The target was a bacterial DinB-like domain-containing protein. Its site was a largely helical surface, with nonpolar side chains and small glycine and alanine residues bordered by polar groups, loops and a short stretch of strand. The binder was a 93-residue minibinder.

Target sequence: MDFTFDVFAKTRGFFKAYLEELSLAQLNAIPNGFNNNIIWNIGHSIVTEQILVYKLSGLKPNVSEALIEKYKKGTKPDGKATQADVDELKLLAFSTIEHTKADFGSQVFSTFNEYTLSTTGNTLTNVTQAIQFALVHEGMHAGYILALLRALKV

Starting binder sequence: GMEEVFKAMLKRKFKNFDDFFEFLFAEFEKQNGGQDLDLDDPEVQKEFADFILGFLLELAKKMEQFLEENPGAAEDLDEDQVFAEMFKYYAQQ

Backbone model:
Amino acid sequence: MDFTFDVFAKTRGFFKAYLEELSLAQLNAIPNGFNNNIIWNIGHSIVTEQILVYKLSGLKPNVSEALIEKYKKGTKPDGKATQADVDELKLLAFSTIEHTKADFGSQVFSTFNEYTLSTTGNTLTNVTQAIQFALVHEGMHAGYILALLRALKV
Amino acid sequence: GMEEVFKAMLKRKFKNFDDFFEFLFAEFEKQNGGQDLDLDDPEVQKEFADFILGFLLELAKKMEQFLEENPGAAEDLDEDQVFAEMFKYYAQQ
Repeated sequence: MDFTFDVFAKTRGFFKAYLEELSLAQLNAIPNGFNNNIIWNIGHSIVTEQILVYKLSGLKPNVSEALIEKYKKGTKPDGKATQADVDELKLLAFSTIEHTKADFGSQVFSTFNEYTLSTTGNTLTNVTQAIQFALVHEGMHAGYILALLRALKV
Repeated sequence: GMEEVFKAMLKRKFKNFDDFFEFLFAEFEKQNGGQDLDLDDPEVQKEFADFILGFLLELAKKMEQFLEENPGAAEDLDEDQVFAEMFKYYAQQ
């Protein structure tokens, strides 16, 4: 599993770099043909990892319920994220993965509520599978971000 | 390269994510001359992590390409539906 967390460190580095390097206007923009924006894709990736790993394990996530409600599956951005929202996601990009790695290594996860993925139709049956899917899911959202950047001509 | 790994992924049905990661490791071994590699070896773990990252970047590239080639495909769909449409799009090529 150490290799999985090493990859997360890289993908979260990309997300943090976007949050640092793009303007608030660029992060908030919803170009024609899209129903989301760059900051939503980052926030969604962060909260989805916490939901799949912690909530499905019957544990409290390391993100607020307000953040989950803002970015969970089925939400859409309102285009009004603030610099405070950006700063929060910068911190959570790494702190969430660091917590998951520590808790996985300490065997904190014991039970798991099976979850069938809408993306693939496969069922996640344990926390290892949840962590692995969250990584692949993050790669897909990186692609969404690349498409948004192209639409914004960045 | 990674495009061949992506195409191989599209041709195969996976039971679960353990099965999917076994597939990725087998593709990684092919890239290393077909050797049986020991995932308990820290150097193998580091190289496999780099392989996984390369695969995720290929997925990102495919998603970017899909959305560029299909303007508006995302407009009325949630992101999971868009991912399913992307996989269908490339499976038909």

Every structure and binding outcome here came from computation, with no experimental measurement behind it.

In the starting model, the binder's third helix ran from target Phe3 and Val7 to target Arg150. Its second helix lay against target Gln129 and Gln132, its fourth against target Met140 and Tyr144, and the loop before the fourth followed target Gly33 to Asn35. Each design was made from the current lead, the best design so far, and compared with it.

The first design changed Leu57 to Pro in the third helix, where the leucine had only grazed target Phe14. Our calculations indicated that this mutation strongly disfavored complex formation, and it was dropped. The proline made no lasting contact with the target. So small a loss hardly explained the result, and the likelier cause lay in the backbone: proline lacks the amide hydrogen needed for helical hydrogen bonding, and probably distorted the binder's main interface helix.

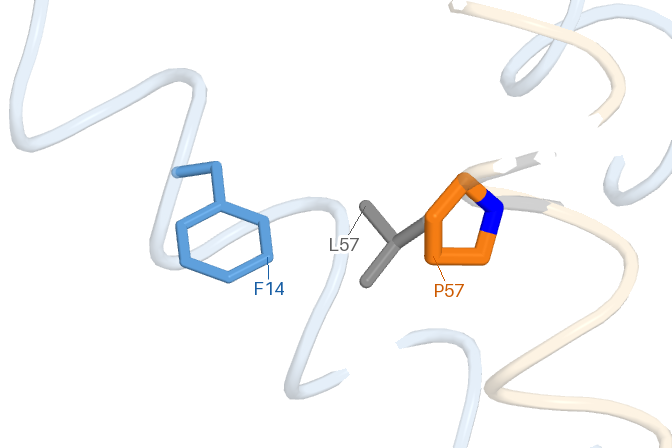
Leu57 to Pro near target Phe14, with the old side chain in gray, the new one in orange and target residues in blue. In every panel, a dashed line is a polar contact in that particular model; only those that persist from model to model count as bonds in the text.

Asn16 to Tyr altered a loop residue that had brushed target Asn122 and Gln129. The mutation seemed to leave predicted affinity intact and was not kept. The tyrosine lay against target Thr123 and Thr125, and the neighboring binder backbone hydrogen-bonded to that of Thr123, while binder Phe21 lost contact with target Phe3. Extra contacts at this edge apparently brought little net benefit.

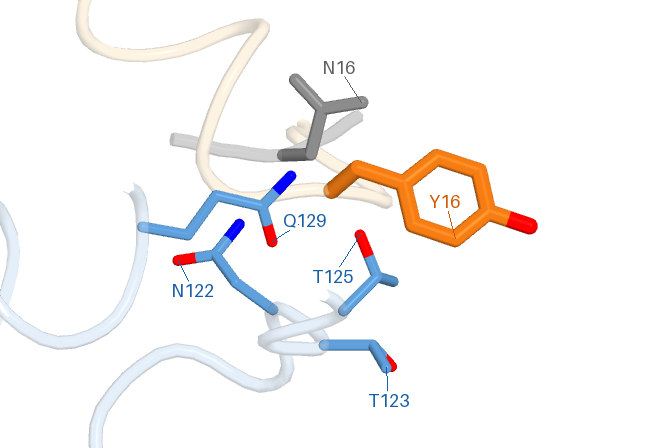
Asn16 to Tyr beside target Asn122, Thr123, Thr125 and Gln129.

Leu39 to Met replaced a loop residue that had rested on target Phe3. Predicted binding stayed level, so the current lead stood. Methionine rested on the same ring, suggesting that either of these similarly sized nonpolar side chains could cover it.

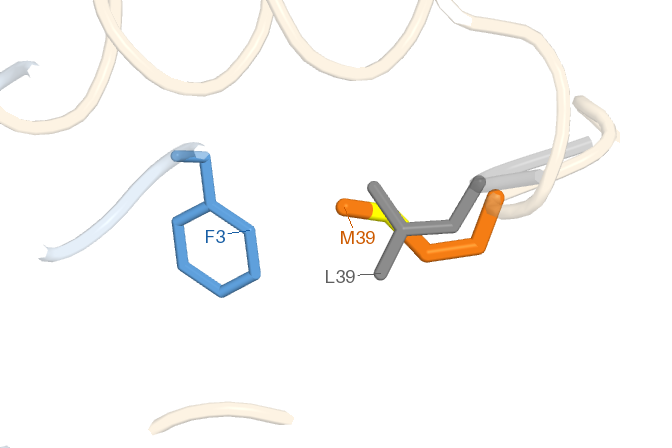
Leu39 to Met beside target Phe3.

Ala49 to Met lengthened a third-helix side chain that had also touched target Phe3. Against this design, the advantage in computed binding went to the current lead. Methionine contacted target Asp6 and Val7 instead, and binder Phe21 lost its own contact with Phe3. A small residue probably let the helix sit close to the aromatic ring, whereas a long one had to find room beside a charged aspartate.

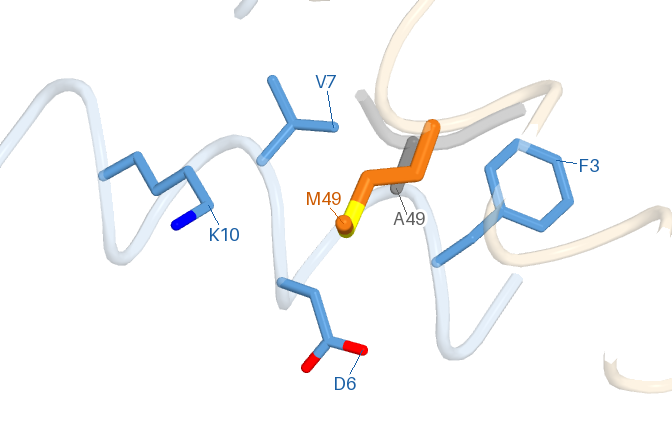
Ala49 to Met among target Phe3, Asp6, Val7 and Lys10.

The next design combined Ala49 to Asn, Leu59 to Phe and Ala74 to Asp. Ala49 had touched target Phe3, Leu59 had grazed target Val136, and Ala74, in a loop, had rested on target Tyr144 with a backbone hydrogen bond to target Asn35. After these mutations, the binder was predicted to bind far more loosely, and all were discarded.

Asn49 touched target Phe3 and Val7 and hydrogen-bonded to Asp6, while Phe59 covered target Val136 and Met140. Asp74 hydrogen-bonded to target Tyr144 but lost the bond to Asn35, and the binder's second helix lost contacts with target Gln129 and Val136. The local gains may have come at the cost of the overall fit, though no single mutation could be blamed.

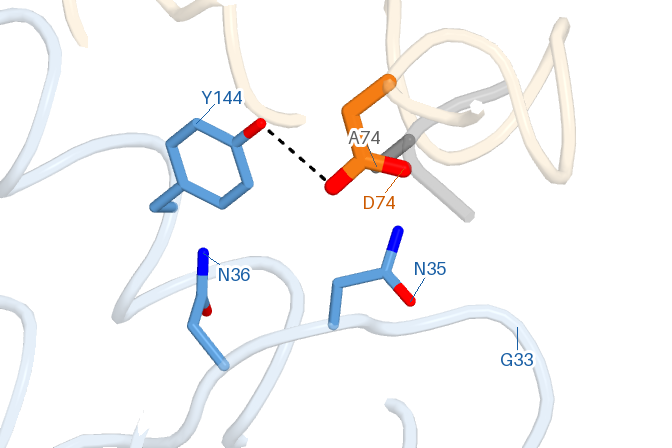
Ala74 to Asp with target Gly33, Asn35, Asn36 and Tyr144.

Ala74 to His changed only the alanine that had contacted target Asn35 and Tyr144. Our calculations indicated that it was neutral toward complex formation, and the alanine stayed. Histidine gave up both contacts and leaned on target Phe34. Contact between the rings plausibly made up for the losses, and the position evidently had room for a larger residue.

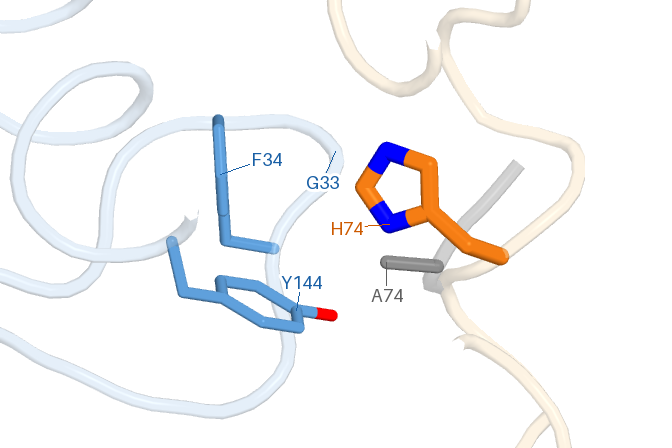
Ala74 to His with target Gly33, Phe34 and Tyr144.

Leu56 to Ile, Asp80 to Glu and Val82 to Ile came together. Leu56 had lain against target Leu135 and Val136, and Val82 against target Tyr144. Asp80 had formed a salt bridge with target Lys73 and hydrogen bonds to Ser118 and Thr119. The set seemed to leave modelled affinity intact and was not adopted.

Both isoleucines kept their predecessors' partners, and Glu80 retained the salt bridge and the bond to target Ser118. Contacts elsewhere shifted both ways, with binder Met63 reaching target Met140 and binder Phe83 leaving target Tyr144. Preserving each side chain's chemical character probably accounted for the even result.

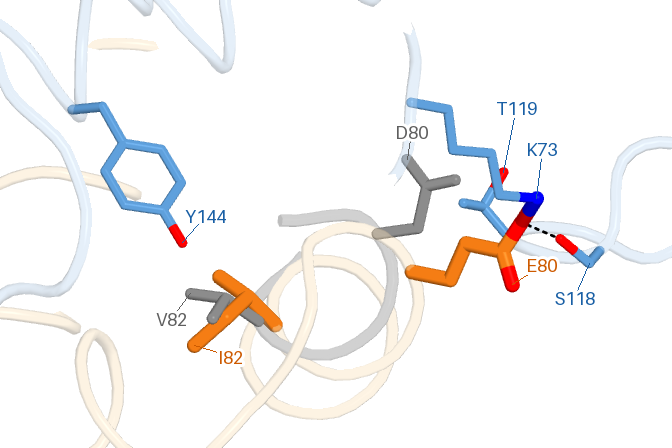
Asp80 to Glu and Val82 to Ile with target Lys73, Ser118, Thr119 and Tyr144.

Leu56 to Ala shortened the side chain that had met target Leu135 and Val136. Predicted binding dropped sharply, so the leucine was retained. Alanine barely reached target Gly139, and a new salt bridge between binder Asp50 and target Lys10 did not compensate. Since isoleucine had been tolerated in the preceding combination, the position seemed to need enough nonpolar bulk to fill the middle of the interface.

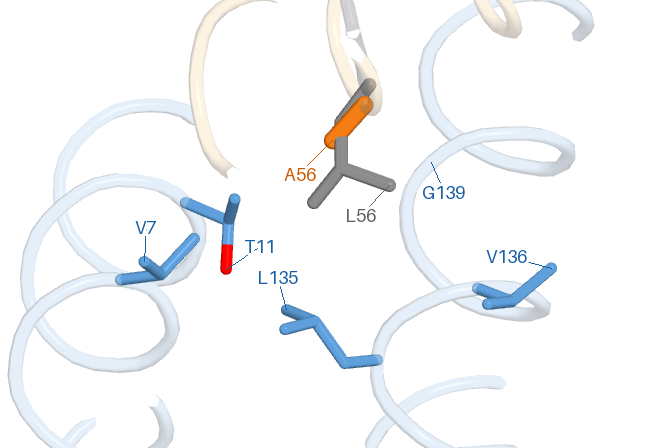
Leu56 to Ala among target Val7, Thr11, Leu135, Val136 and Gly139.

Another design joined Phe21 to Leu, Ala49 to Phe and Glu75 to Leu. Phe21 had touched target Phe3 and Gln132, Ala49 had touched Phe3 too, and Glu75 had lain on target Gly33 with a backbone hydrogen bond to Asn35. In computed binding, the current lead held a large advantage and remained in place.

Leu21 kept only target Gln132, Phe49 spread over target Phe3, Asp6 and Val7, and Leu75 added target Phe34. Binder Leu39 came away from target Phe3, as did binder Ala74 and Phe83 from target Tyr144. Crowding at position 49 would have been consistent with the methionine result, but this design did not isolate it.

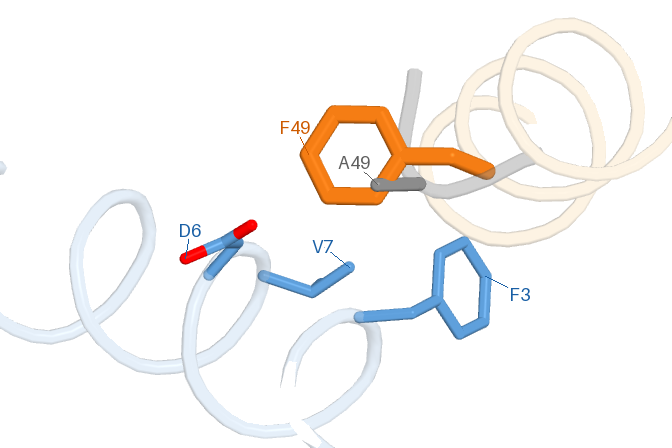
Ala49 to Phe with target Phe3, Asp6 and Val7.

Glu75 to Lys reversed the charge of the loop residue that had contacted target Gly33 and Asn35. After this mutation, the binder was expected to bind more tightly, and the design became the current lead. Lys75 kept those contacts and added a hydrogen bond between its backbone and that of target Gly33. Binder Ala74, Phe17 and Glu64 gained contacts with target Phe34, Asn122 and Ala147, respectively. The lysine formed no salt bridge with the target, so the benefit may have come from a better-seated loop or from removing a negative charge.

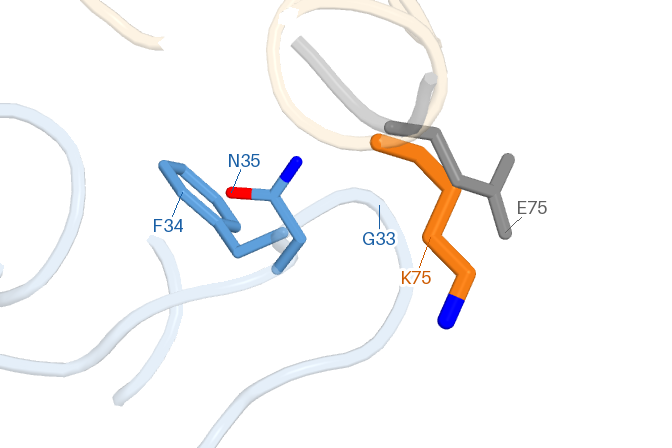
Glu75 to Lys beside target Gly33, Phe34 and Asn35.

With Lys75 carried forward, Ala74 to Asp was tried alone. The alanine had rested on target Phe34 and Tyr144, its backbone hydrogen-bonded to Asn35. Our calculations indicated that the mutation disfavored complex formation, and it was set aside. Aspartate hydrogen-bonded to target Asn35 and Tyr144 but lost the close packing against the rings, while binder Lys75 parted from target Gly33. Histidine's earlier tolerance argued against size as the cause. More likely, a carboxylate was costly to strip of water beside these aromatic residues.

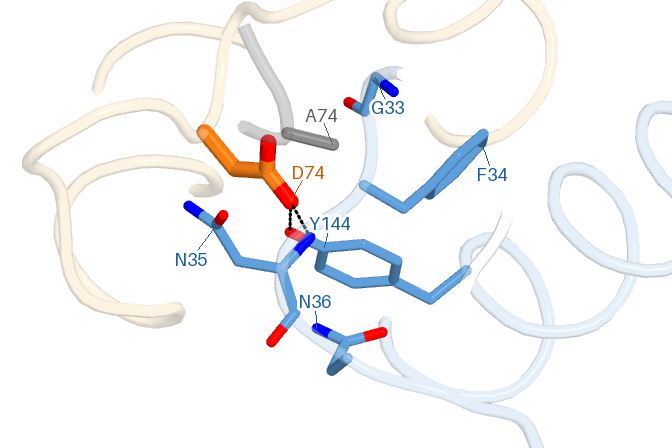
Ala74 to Asp among target Gly33, Phe34, Asn35, Asn36 and Tyr144.

Asn16 to Asp put a charge on the loop residue that had lightly touched target Asn122 and Gln129. It seemed to leave predicted affinity unchanged and was not retained. Aspartate made the same faint contacts, although binder Phe17 slipped off target Asn122. Together with the tyrosine result, this suggested a permissive position.

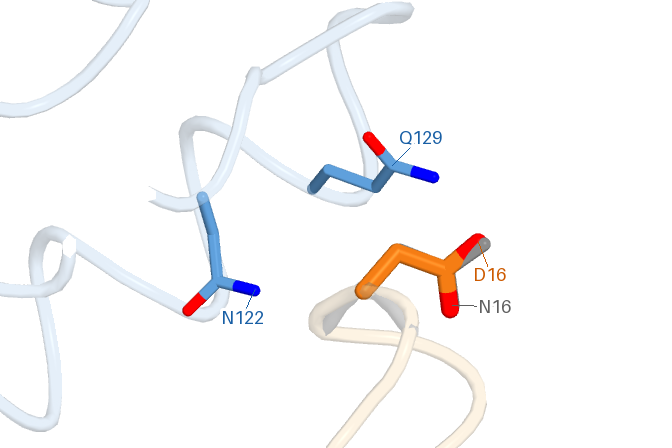
Asn16 to Asp near target Asn122 and Gln129.

Phe17 to Met, Asp18 to Thr and Leu67 to Phe were then combined. In the second helix, Phe17 had contacted target Leu117, Asn122, Gln129, Gln132, Phe133 and Val136, and Asp18 had hydrogen-bonded to Gln129. In the third, Leu67 had covered target Tyr144 and Ala147. Computed binding stayed level, and the current lead was unchanged.

Met17 kept only target Gln129, Gln132 and Phe133, Thr18 preserved the hydrogen bond, and Phe67 additionally reached target Phe34, which binder Ala74 no longer touched. Gains and losses may simply have cancelled.

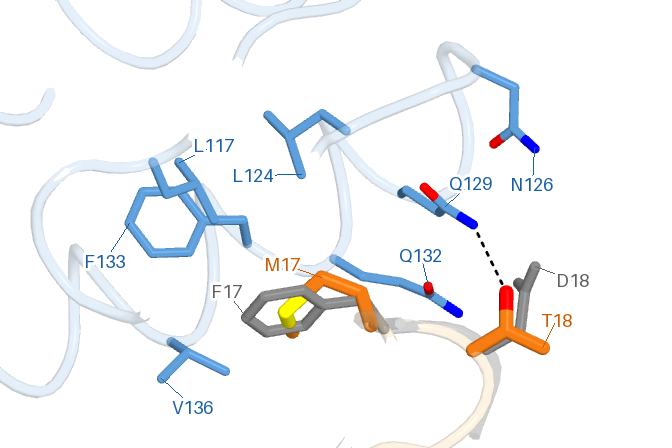
Phe17 to Met and Asp18 to Thr with target residues including Leu117, Gln129, Gln132, Phe133 and Val136.

A related design carried Phe17 to Met, Gln45 to Lys and Met63 to Thr. Phe17 had covered the patch around target Phe133, while in the third helix Gln45 had skimmed target Asp2 and Phe3, and Met63 had lain over target Gly143. Compared with the current lead, predicted binding was a tie, and none of the mutations was kept.

Met17 again held target Gln129, Gln132 and Phe133, Lys45 formed a salt bridge with target Asp2, and Thr63 stayed over target Gly143. An aromatic ring at position 17 thus appeared dispensable, at least in these combinations.

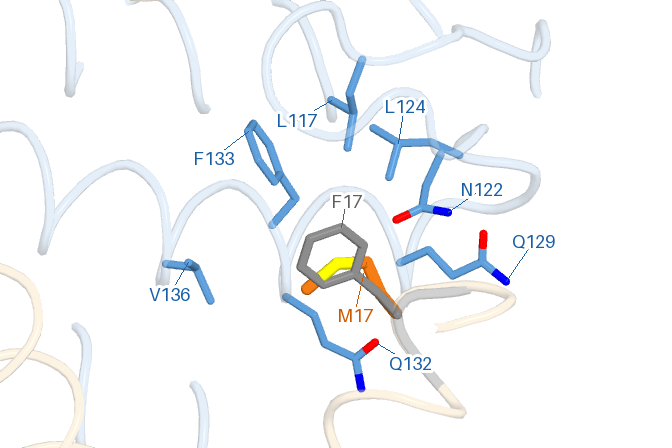
Phe17 to Met with target residues including Asn122, Gln129, Gln132, Phe133 and Val136.

Phe17 to Ile, Asp18 to Thr and Met63 to Val changed the residues that had contacted the target's Phe133 patch, Gln129 and Gly143, respectively. After these mutations, the binder was predicted to bind more tightly, and all three joined Lys75 in the current lead.

Ile17 touched target Gln129, Gln132 and Phe133, Thr18 kept the bond to Gln129, and Val63 met target Met140 and Tyr144 as well as Gly143. Binder Phe21 exchanged target Phe3 for Val136, and binder Glu79 gained target Tyr144. Glycine leaves a hollow on a helix surface, which compact, nonpolar valine may have fitted well. However, the credit could not be divided among the mutations, and Thr18 had already appeared in a neutral design.

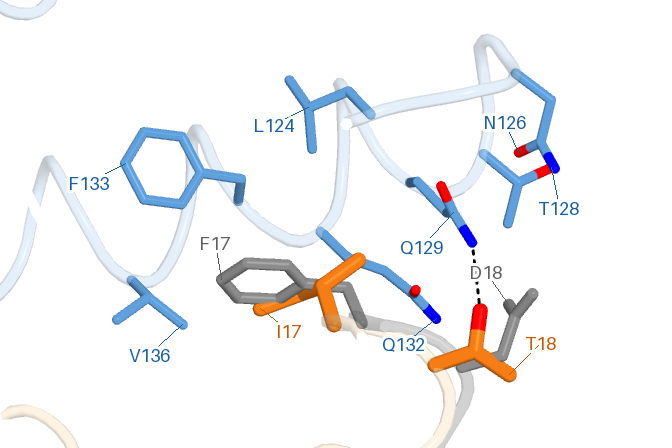
Phe17 to Ile and Asp18 to Thr with target residues including Leu124, Gln129, Gln132, Phe133 and Val136.

Phe21 to Val shrank a second-helix residue that now lay on target Gln132 and Val136. Our calculations indicated no appreciable effect on complex formation, so phenylalanine stayed. Valine kept target Gln132 and touched Phe3 in place of Val136, apparently trading one nonpolar contact for a comparable one.

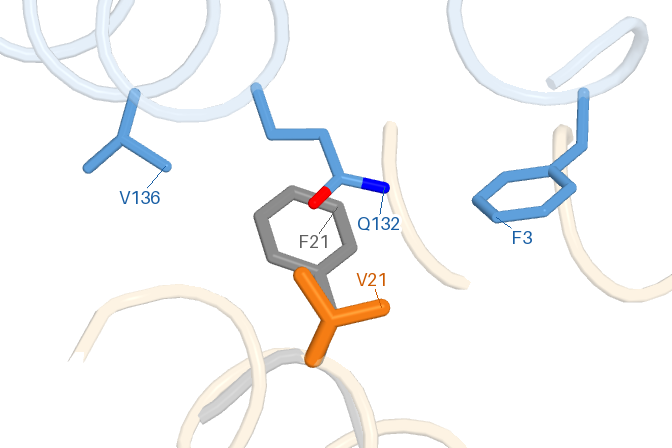
Phe21 to Val with target Phe3, Gln132 and Val136.

Gln45 to Lys, on its own, replaced the glutamine that had scarcely reached target Asp2 and Phe3. It seemed to leave computed affinity intact and was not adopted. The salt bridge to target Asp2 appeared again. Such pairs at the rim of an interface often contribute little because water already satisfies both charges, and that was probably the case here.

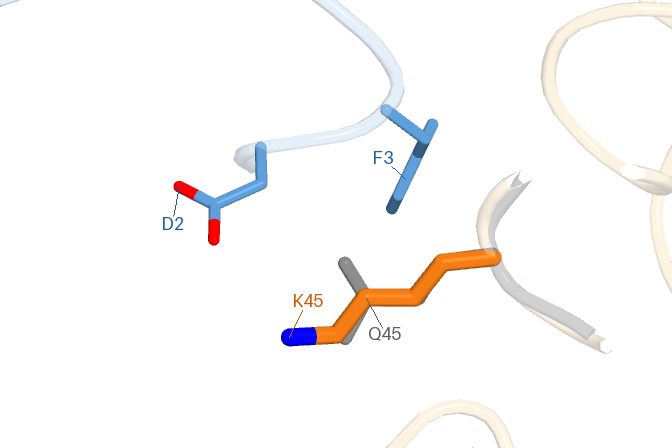
Gln45 to Lys near target Asp2 and Phe3.

Asp80 to Asn removed the charge from a fourth-helix residue that had paired with target Lys73, hydrogen-bonded to Ser118 and touched Thr119. Predicted binding stayed level, and the aspartate remained. Asparagine kept only the contact with target Thr119, suggesting that the lost polar interactions had supplied little net stabilization.

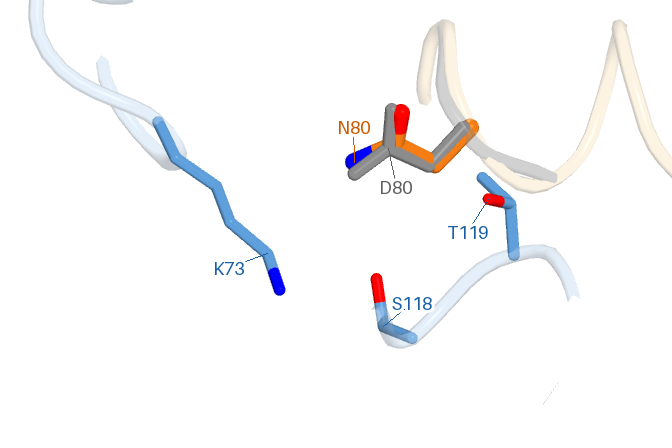
Asp80 to Asn with target Lys73, Ser118 and Thr119.

The best design overall carried Phe17 to Ile, Asp18 to Thr, Met63 to Val and Glu75 to Lys. Its predicted binding was far better than that of the starting binder, and its interface was modelled with confidence.

Final binder sequence: GMEEVFKAMLKRKFKNITDFFEFLFAEFEKQNGGQDLDLDDPEVQKEFADFILGFLLELAKKVEQFLEENPGAAKDLDEDQVFAEMFKYYAQQ

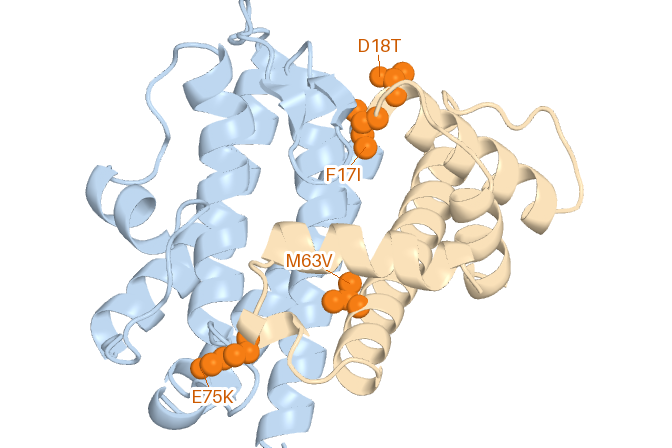
The whole final complex, with the target in pale blue, the binder in pale orange and the side chains that differ from the start as orange spheres.

Taken together, the predictions favored an unbroken third helix with a closely fitted nonpolar face. That meant a small residue at binder position 49 beside target Phe3, leucine-sized bulk at 56 against target Leu135, and, in the best combination, valine at 63 over target Gly143. That combination also placed nonpolar isoleucine at 17 against target Phe133 and hydrogen-bonding threonine at 18 beside target Gln129. In the loop along target Gly33 to Asn35, the predictions favored lysine over glutamate at 75 and accepted alanine or histidine at 74. Binder Phe48, Ile52, Leu53, Glu64, Glu79 and Phe83 also carried the modelled interface, but their preferences went untested.

The changes to avoid, by these predictions, were proline within the third helix, a long side chain at 49, truncation at 56 and negative charge at 74 or 75. Adding a salt bridge at 45 or removing one at 80 made little computed difference, so this target appeared to reward nonpolar fit and a well-seated loop backbone more than charge pairs at the edge of the site.